# Reviewing a minibinder against a DUF7668 protein

The starting design is a 94-residue minibinder that lays its first strand alongside a strand of its target, a DUF7668 domain-containing protein from Catellatospora sp. TT07R-123.

Target sequence: MNRHSSSEAGAGRRFGGVNVSDDLRGFRVPERFRPLLEDIVRRIAVGDYEGVSRDFSPYAGDPRHDLGLWARQYPARLVPLPAAAWEEIECMHFEERSEWEVWVDLWSDCGRTDLTLLVDVIDHGGEIDVRVRDLRVM

Starting binder: MSLLDRIVEKVIEKAVEVLKELNIPEDNLTIHINREEGMALFVLDSPSKKAFEFFEKLGKILGLKPKDIKIAGPFDGIYYIRIRLSPDMASILQ

Here is the predicted structure of the unmutated complex.
Amino acid sequence: MNRHSSSEAGAGRRFGGVNVSDDLRGFRVPERFRPLLEDIVRRIAVGDYEGVSRDFSPYAGDPRHDLGLWARQYPARLVPLPAAAWEEIECMHFEERSEWEVWVDLWSDCGRTDLTLLVDVIDHGGEIDVRVRDLRVM
Amino acid sequence: MSLLDRIVEKVIEKAVEVLKELNIPEDNLTIHINREEGMALFVLDSPSKKAFEFFEKLGKILGLKPKDIKIAGPFDGIYYIRIRLSPDMASILQ
């Protein structure tokens, strides 16, 4: 797509050097992804950051990437996602891609936290791959 | 052109202005839009200080409340900035 062509409104236009696309699909997490996300959060809640990183992170083994850095220091006890969490989890999906970018705010025994898990979910016709990218305070 | 479409165009215009003010390369920003839901996702490749200056300045120009903006990152040096777009932002069209 020519990124510098016209000023017409719509997907794929450029404004100066900035790419602008009308391809963002929506913000609700498909139900089929929930069991995997719940499992990952459950493992984080019991402190299995190294296991989650090993199993799901593209950065596993990188000494500069510590998935548990912020979670170990968090002053409240992290818990599995309550049912209410799903109303607040944001999911971004683009029209031309098989992947969803999911921002999962974690919860504690005192309520919703500012600790967020960034996850990419790729759906290969029903076969779901998950990549845990980061876990940090937002 | 709908009111929301005009708001979207102005938001993009202001974003470009802020990038120039901060000397952030314009190729480092991609904006994804959902006009039906009134949402914009800014994907910004920038050092943290400039990234935070960018969304602080843009948020001020657009009159955004904290509930209208969410920032995630950096993930591999990339910030994701989600902005809710609403008719309440029509004042930026002056």
């Amino acid at each position: 797509m020519n990124r510098h062509s016209s000023s017409e409104a719509g997907a794929g236009r450029r404004f100066g050097g900035v790419n602008v696309s009308d391809d963002l699909r929506g913000f609700r997490v498909p139900e089929r992804f929930r069991p995997l996300l719940e499992d990952i959060v459950r493992r984080i809640a019991v402190g299995d950051y190294e296991g989650v990183s090993r199993d799901f992170s593209p950065y596993a083994g990188d000494p500069r990437h510590d998935l548990g850095l912020w979670a170990r220091q968090y002053p409240a006890r992290l818990v599995p996602l309550p049912a209410a969490a799903w109303e607040e989890i944001e999911c971004m999906h683009f029209e031309e891609r098989s992947e969803w970018e999911v921002w999962v705010d974690l919860w504690s025994d005192c309520g919703r936290t500012d600790l967020t898990l960034l996850v990419d979910v790729i759906d290969h016709g029903g076969e779901i791959d998950v990549r845990v990218r980061d876990l940090r305070v937002m | 052109m709908s009111l929301l479409d005009r708001i979207v165009e102005k938001v993009i215009e202001k974003a470009v202005e802020v990038l120039k003010e901060l000397n952030i390369p314009e190729d480092n920003l991609t904006i994804h839009i959902n006009r039906e839901e009134g949402m914009a996702l800014f994907v910004l490749d920038s050092p943290s200080k400039k990234a935070f200056e960018f969304f602080e300045k843009l948020g001020k120009i657009l009159g955004l409340k904290p509930k209208d903006i969410k920032i995630a990152g950096p993930f591999d040096g990339i910030y994701y900035i989600r902005i809710r777009l609403s008719p309440d932002m029509a004042s930026i069209l002056q």

Binder I31 and I33 form backbone hydrogen bonds with target N19, S21 and L24, while the binder's first helix covers target F15, V18 and V20. The rest of its sheet lies across target F27, M92, F94 and W103. All structures and binding outcomes here are computed predictions, not measurements.

Each design applies swaps to the best binder so far, called the parent.

## I to V at position 33, N to E at 34, R to K at 82

Binder I33 touches target V20 and pairs with S21 and L24, while binder N34 hydrogen-bonds to the target backbone at L24 and R25. Binder R82 forms a salt bridge with target E90 and leans on W103.

Together, the swaps are predicted to be advantageous, and this design becomes the parent. V33 keeps only the bond to target S21, and E34 rests against target L24 and R25. K82 retains both partners and adds target M92. The slimmer lysine may fit better, but no swap can be credited individually.

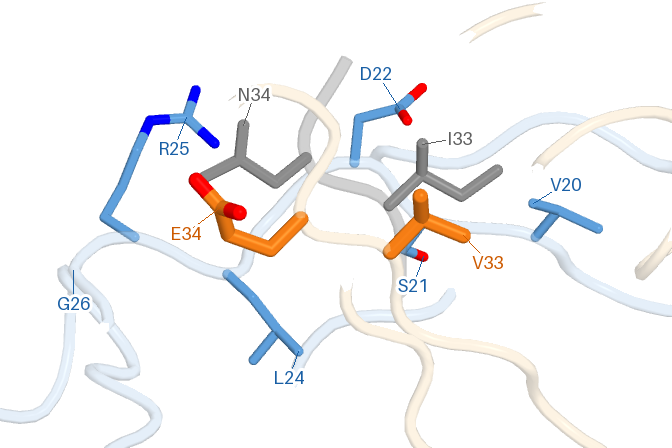
I to V at 33 and N to E at 34 near target V20, S21, L24 and R25, with old side chains gray, new ones orange and target residues blue. In every panel, a dashed line is a polar contact in that particular model; some don't hold up in repeat predictions, and the text doesn't count them.

## V to I at position 16, R to F at 35

Binder V16 sits against target F15 and V18, and R35, in a binder loop, pairs with target D22. The combination is predicted to be severely damaging, and no reliable bound arrangement emerges. Phenylalanine cannot replace the salt bridge, and isoleucine may crowd the helix contact; either could contribute.

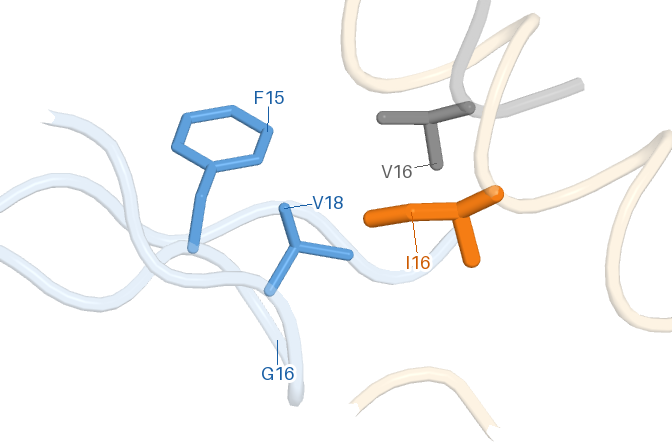
V to I at 16 beside target F15, G16 and V18.

## F to K at position 55

F55, on the binder's second helix, has no lasting target contact. This swap is predicted to be advantageous and is carried forward. K55 grazes target M138, and binder E26 regains a hydrogen bond to target G17 that the first swaps lost. Lysine may suit the target's nearby acidic C-terminus, though so faint a contact explains little.

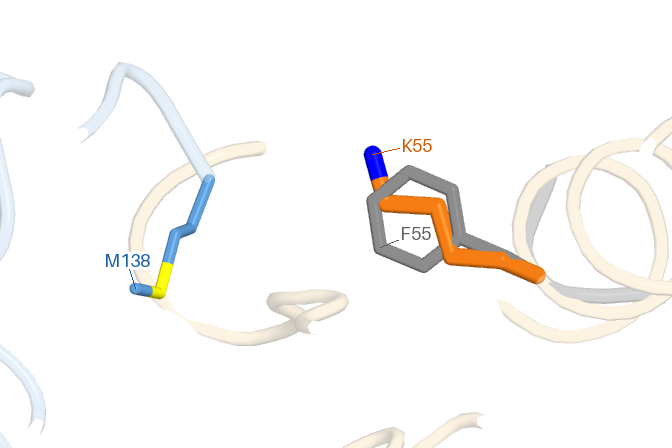
F to K at 55 near target M138.

## E to Y at position 34, L to P at 41, K to L at 70

Binder E34 touches target L24 and R25, and binder L41 covers target M92 and F94. Binder K70 lies along target W103 and M138, with a salt bridge to D105 and a hydrogen bond to T116.

The prediction is strongly damaging, with no dependable placement of the binder. Proline probably disrupts the second strand, and leucine cannot make lysine's polar bonds, but the three effects are not separable.

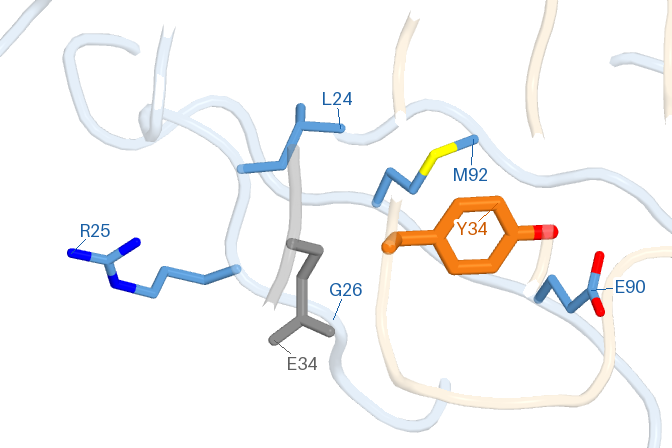
E to Y at 34, overlaid on the parent's pose, with target L24, R25, E90 and M92.

## M to F at position 89

M89, on the binder's third helix, has no regular target partner. The swap is predicted to be damaging. F89 finds no partner either, yet contacts with target G17, V20 and W103 are lost elsewhere. The rigid ring may disturb the binder's own packing.

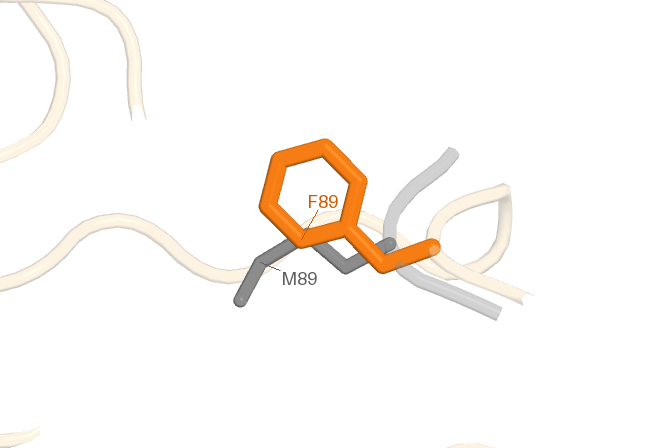
M to F at 89, with no target residue close enough to draw.

## I to L at position 12, Y to E at 80

Binder I12 nestles against target F15 and V20, while Y80, on the binder's fourth strand, meets target W103. This pair is predicted to be advantageous, giving a new parent.

L12 keeps the same partners. E80 trades aromatic packing for a salt bridge with target R133, despite the like charge of target E101 nearby. Binder L29 also gains a backbone bond to target N19. The new charge pair plausibly helps, although neither swap is tested alone.

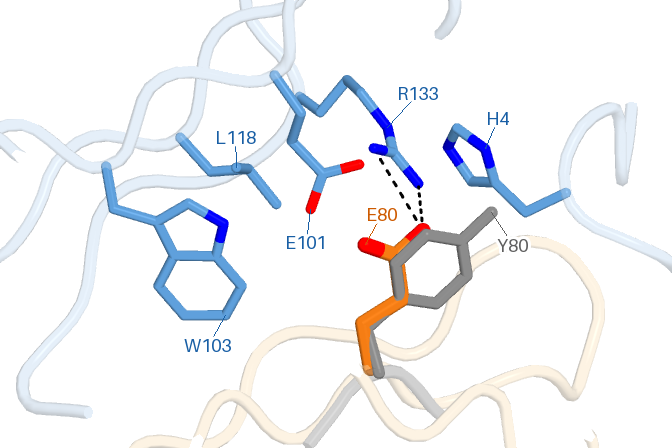
Y to E at 80 among target E101, W103 and R133.

## F to L at position 42, D to K at 45

Both positions lie on the binder's second strand without consistently touching the target. The swaps are predicted to be tolerated, with no clear gain, so the parent stays. K45 brushes target F94. A salt bridge from binder E37 to target R28 appears as the one to target D22 disappears, perhaps an even trade.

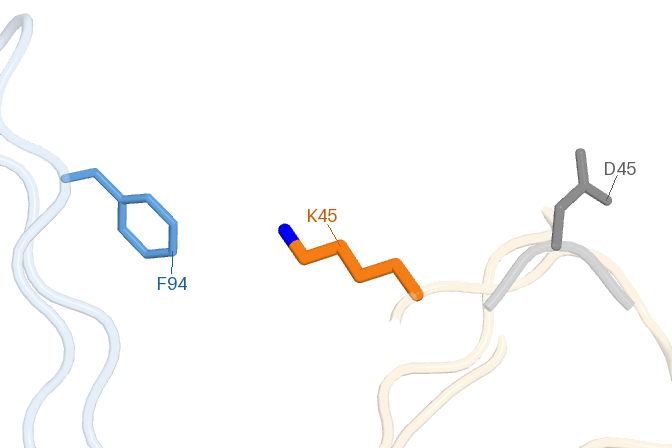
D to K at 45 near target F94, with the parent overlaid on the new pose.

## D to K at position 45, I to V at 69

Binder D45 has no stable target contact, and I69, on the binder's third strand, just reaches target M138. A strongly damaging effect is predicted. The new side chains add no contacts, but the binder shifts, losing its hydrogen bonds from E26 to target G17 and from L29 to target N19. Loosening at this strand edge may explain the cost.

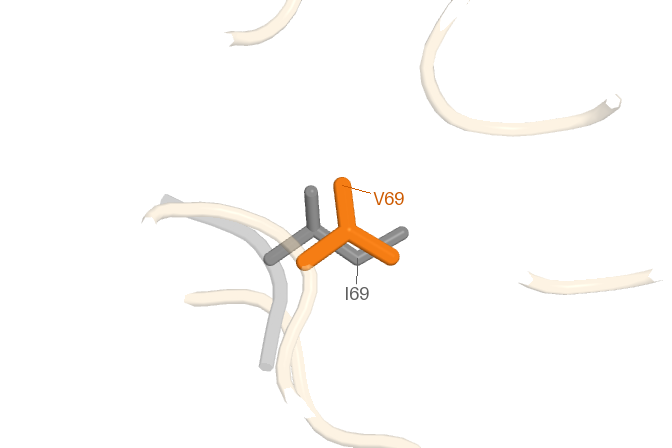
I to V at 69, with no target residue within drawing distance.

## D to K at position 45

Here binder D45, which lacks a regular target partner, changes alone. The swap is predicted to be severely damaging. K45 only skims target F94, while the binder again shifts and loses the same bonds to target G17 and N19. The harm seems indirect and dependent on context, since the design that also carries leucine at 42 escapes it.

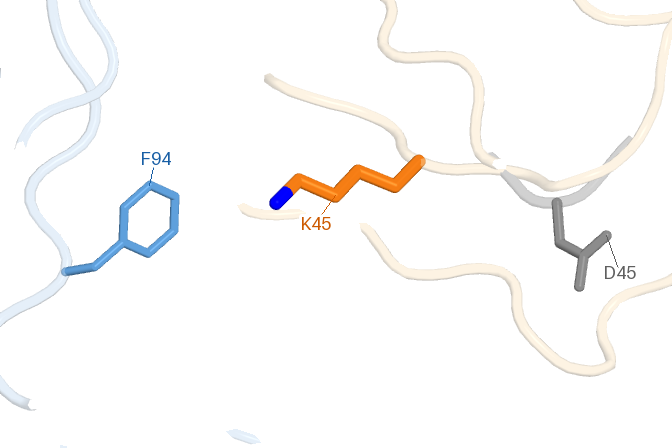
D to K at 45 beside target F94, with the parent superimposed on the new pose.

## D to K at position 45, K to E at 49

Like D45, K49 on the binder's second helix holds no persistent target contact. These opposite charge reversals are predicted to be damaging, though less so than the swap at 45 alone. E49 stays clear, K45 grazes target F94, and the shifted binder loses the same hydrogen bonds. Restoring net charge may compensate in part.

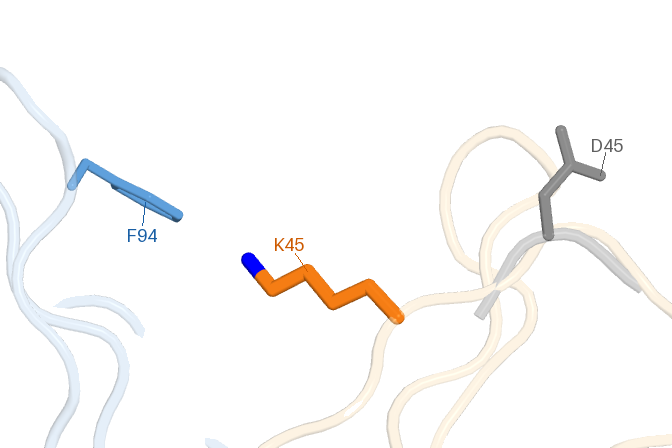
D to K at 45 and target F94, with the parent laid over the new pose.

## M to S at position 39

M39 extends from the binder's second strand onto target F27, E90 and M92. Serine here is predicted to be highly damaging, and the model finds no convincing complex. A short polar side chain probably cannot fill the largely hydrophobic space that methionine occupies.

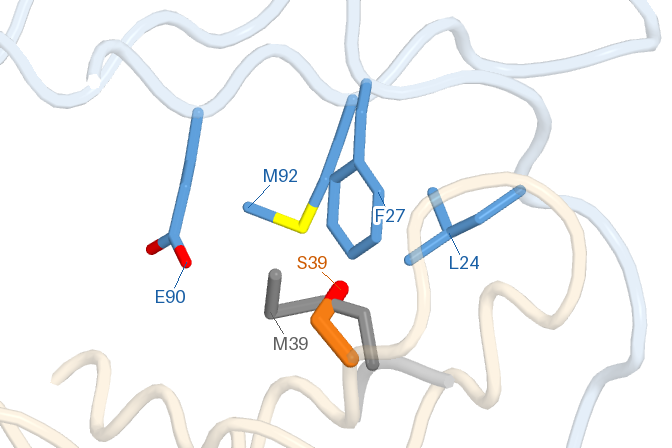
M to S at 39, overlaid on the parent's pose, with target L24, F27, E90 and M92.

## N to S at position 28

N28 sits in a binder loop without engaging the target steadily. The swap is predicted to be tolerated, essentially neutral, and is not kept. S28 likewise has no partner, suggesting that either small polar residue serves.

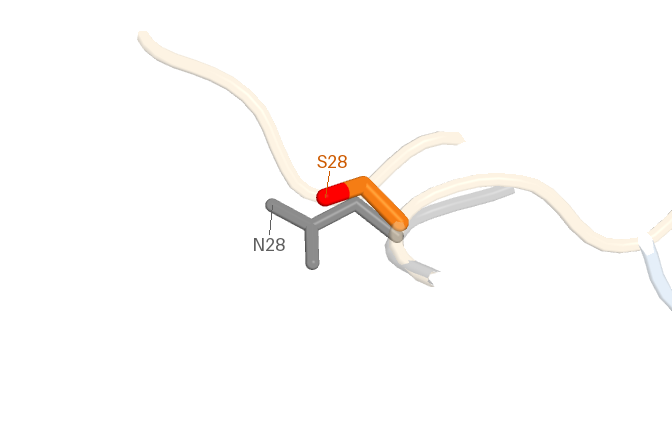
N to S at 28, with no target residue near enough to show.

## L to I at position 3, M to A at 39

L3, on the binder's first helix, has no lasting target contact, whereas binder M39 spans target F27, E90 and M92. This design is predicted to be strongly damaging. I3 reaches target W103 and T116, but A39 loses all of methionine's contacts. Alanine is nonpolar, so inadequate reach is the likelier problem shared with serine.

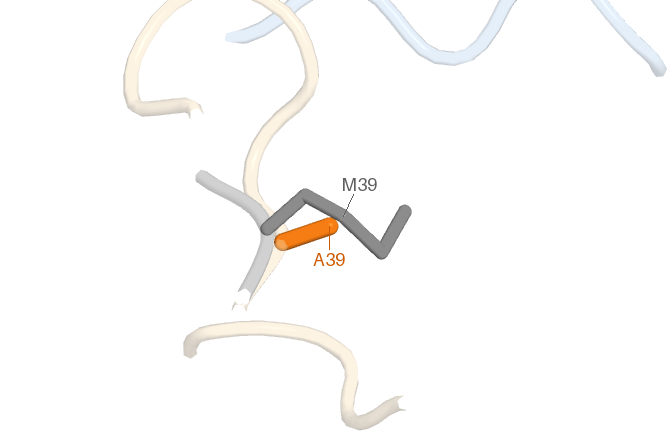
M to A at 39, with the parent overlaid on the new pose and no target residue close enough to draw.

## M to A at position 39, S to A at 91

Binder M39 again starts against target F27, E90 and M92, while S91, on the binder's third helix, has no regular partner. The predicted effect is severely damaging, leaving no trustworthy pose. The swap at 91 is not isolated, but the result matches every other shortening of M39.

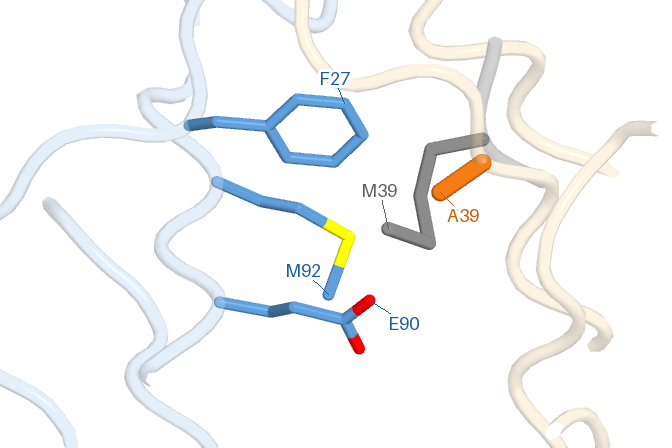
M to A at 39, placed on the parent's pose, beside target F27, E90 and M92.

## V to I at position 16, D to K at 45, K to P at 67

In this parent, V16 touches target F15, while binder D45 and loop residue K67 lack stable contacts. The trio is predicted to be highly damaging. I16 adds target V18, K45 brushes target F94, and P67 skims target D105 and R112. Binder L29 again loses its bond to target N19, which casts suspicion on K45 without clearing the other swaps.

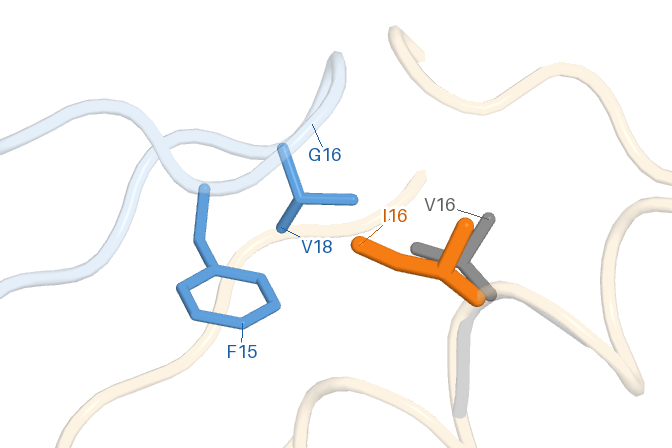
V to I at 16 with target F15, G16 and V18.

## I to V at position 69

Binder I69 makes only glancing contact with target M138. On its own, the swap is predicted to be tolerated, and the parent is unchanged. V69 keeps that light touch, suggesting that K45 drives the loss when the two are combined.

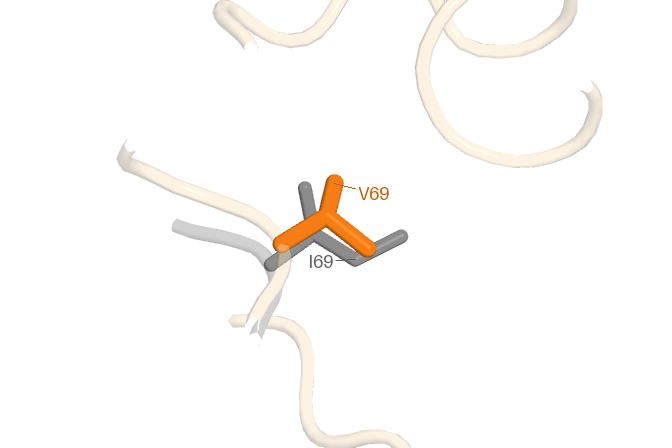
I to V at 69, with no target residue close enough to appear.

## The final design

The best design overall carries L12, V33, E34, K55, E80 and K82 as its swaps. It is predicted to bind far better than the start, with a confidently modeled interface.

Final binder: MSLLDRIVEKVLEKAVEVLKELNIPEDNLTIHVEREEGMALFVLDSPSKKAFEFKEKLGKILGLKPKDIKIAGPFDGIYEIKIRLSPDMASILQ

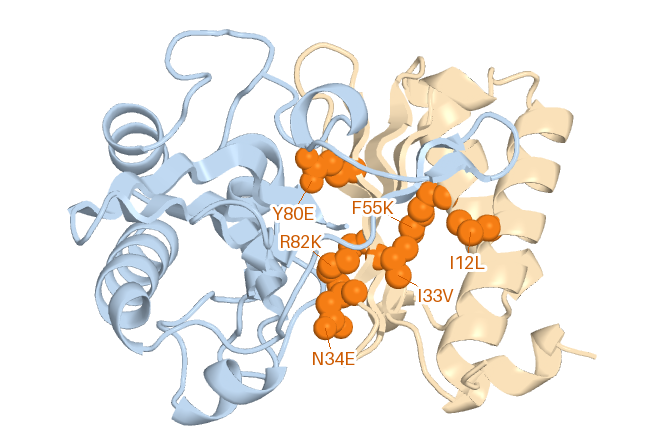
The final complex, with the target pale blue, the binder pale orange and the swapped side chains as orange spheres.

## What this target wants

The predictions favor a binder strand, positions 29 to 33, paired with target N19 and S21, beside aliphatic residues at 12 and 16 that cover target F15. They also favor a long hydrophobic side chain at 39 reaching target F27 and M92.

Around this core, the favored design matches charges: binder E9, D27 and E80 meet target R13, R14 and R133, while binder R35, K70 and K82 meet target D22, D105 and E90. None of these pairs is tested individually. At 55, lysine is preferred to phenylalanine.

The predictions argue against shortening binder M39, placing phenylalanine at 89, or introducing lysine at 45 without a compensating swap. On the weaker evidence of combined swaps, they also discourage proline at 41 and removing the positive charges at 35 and 70.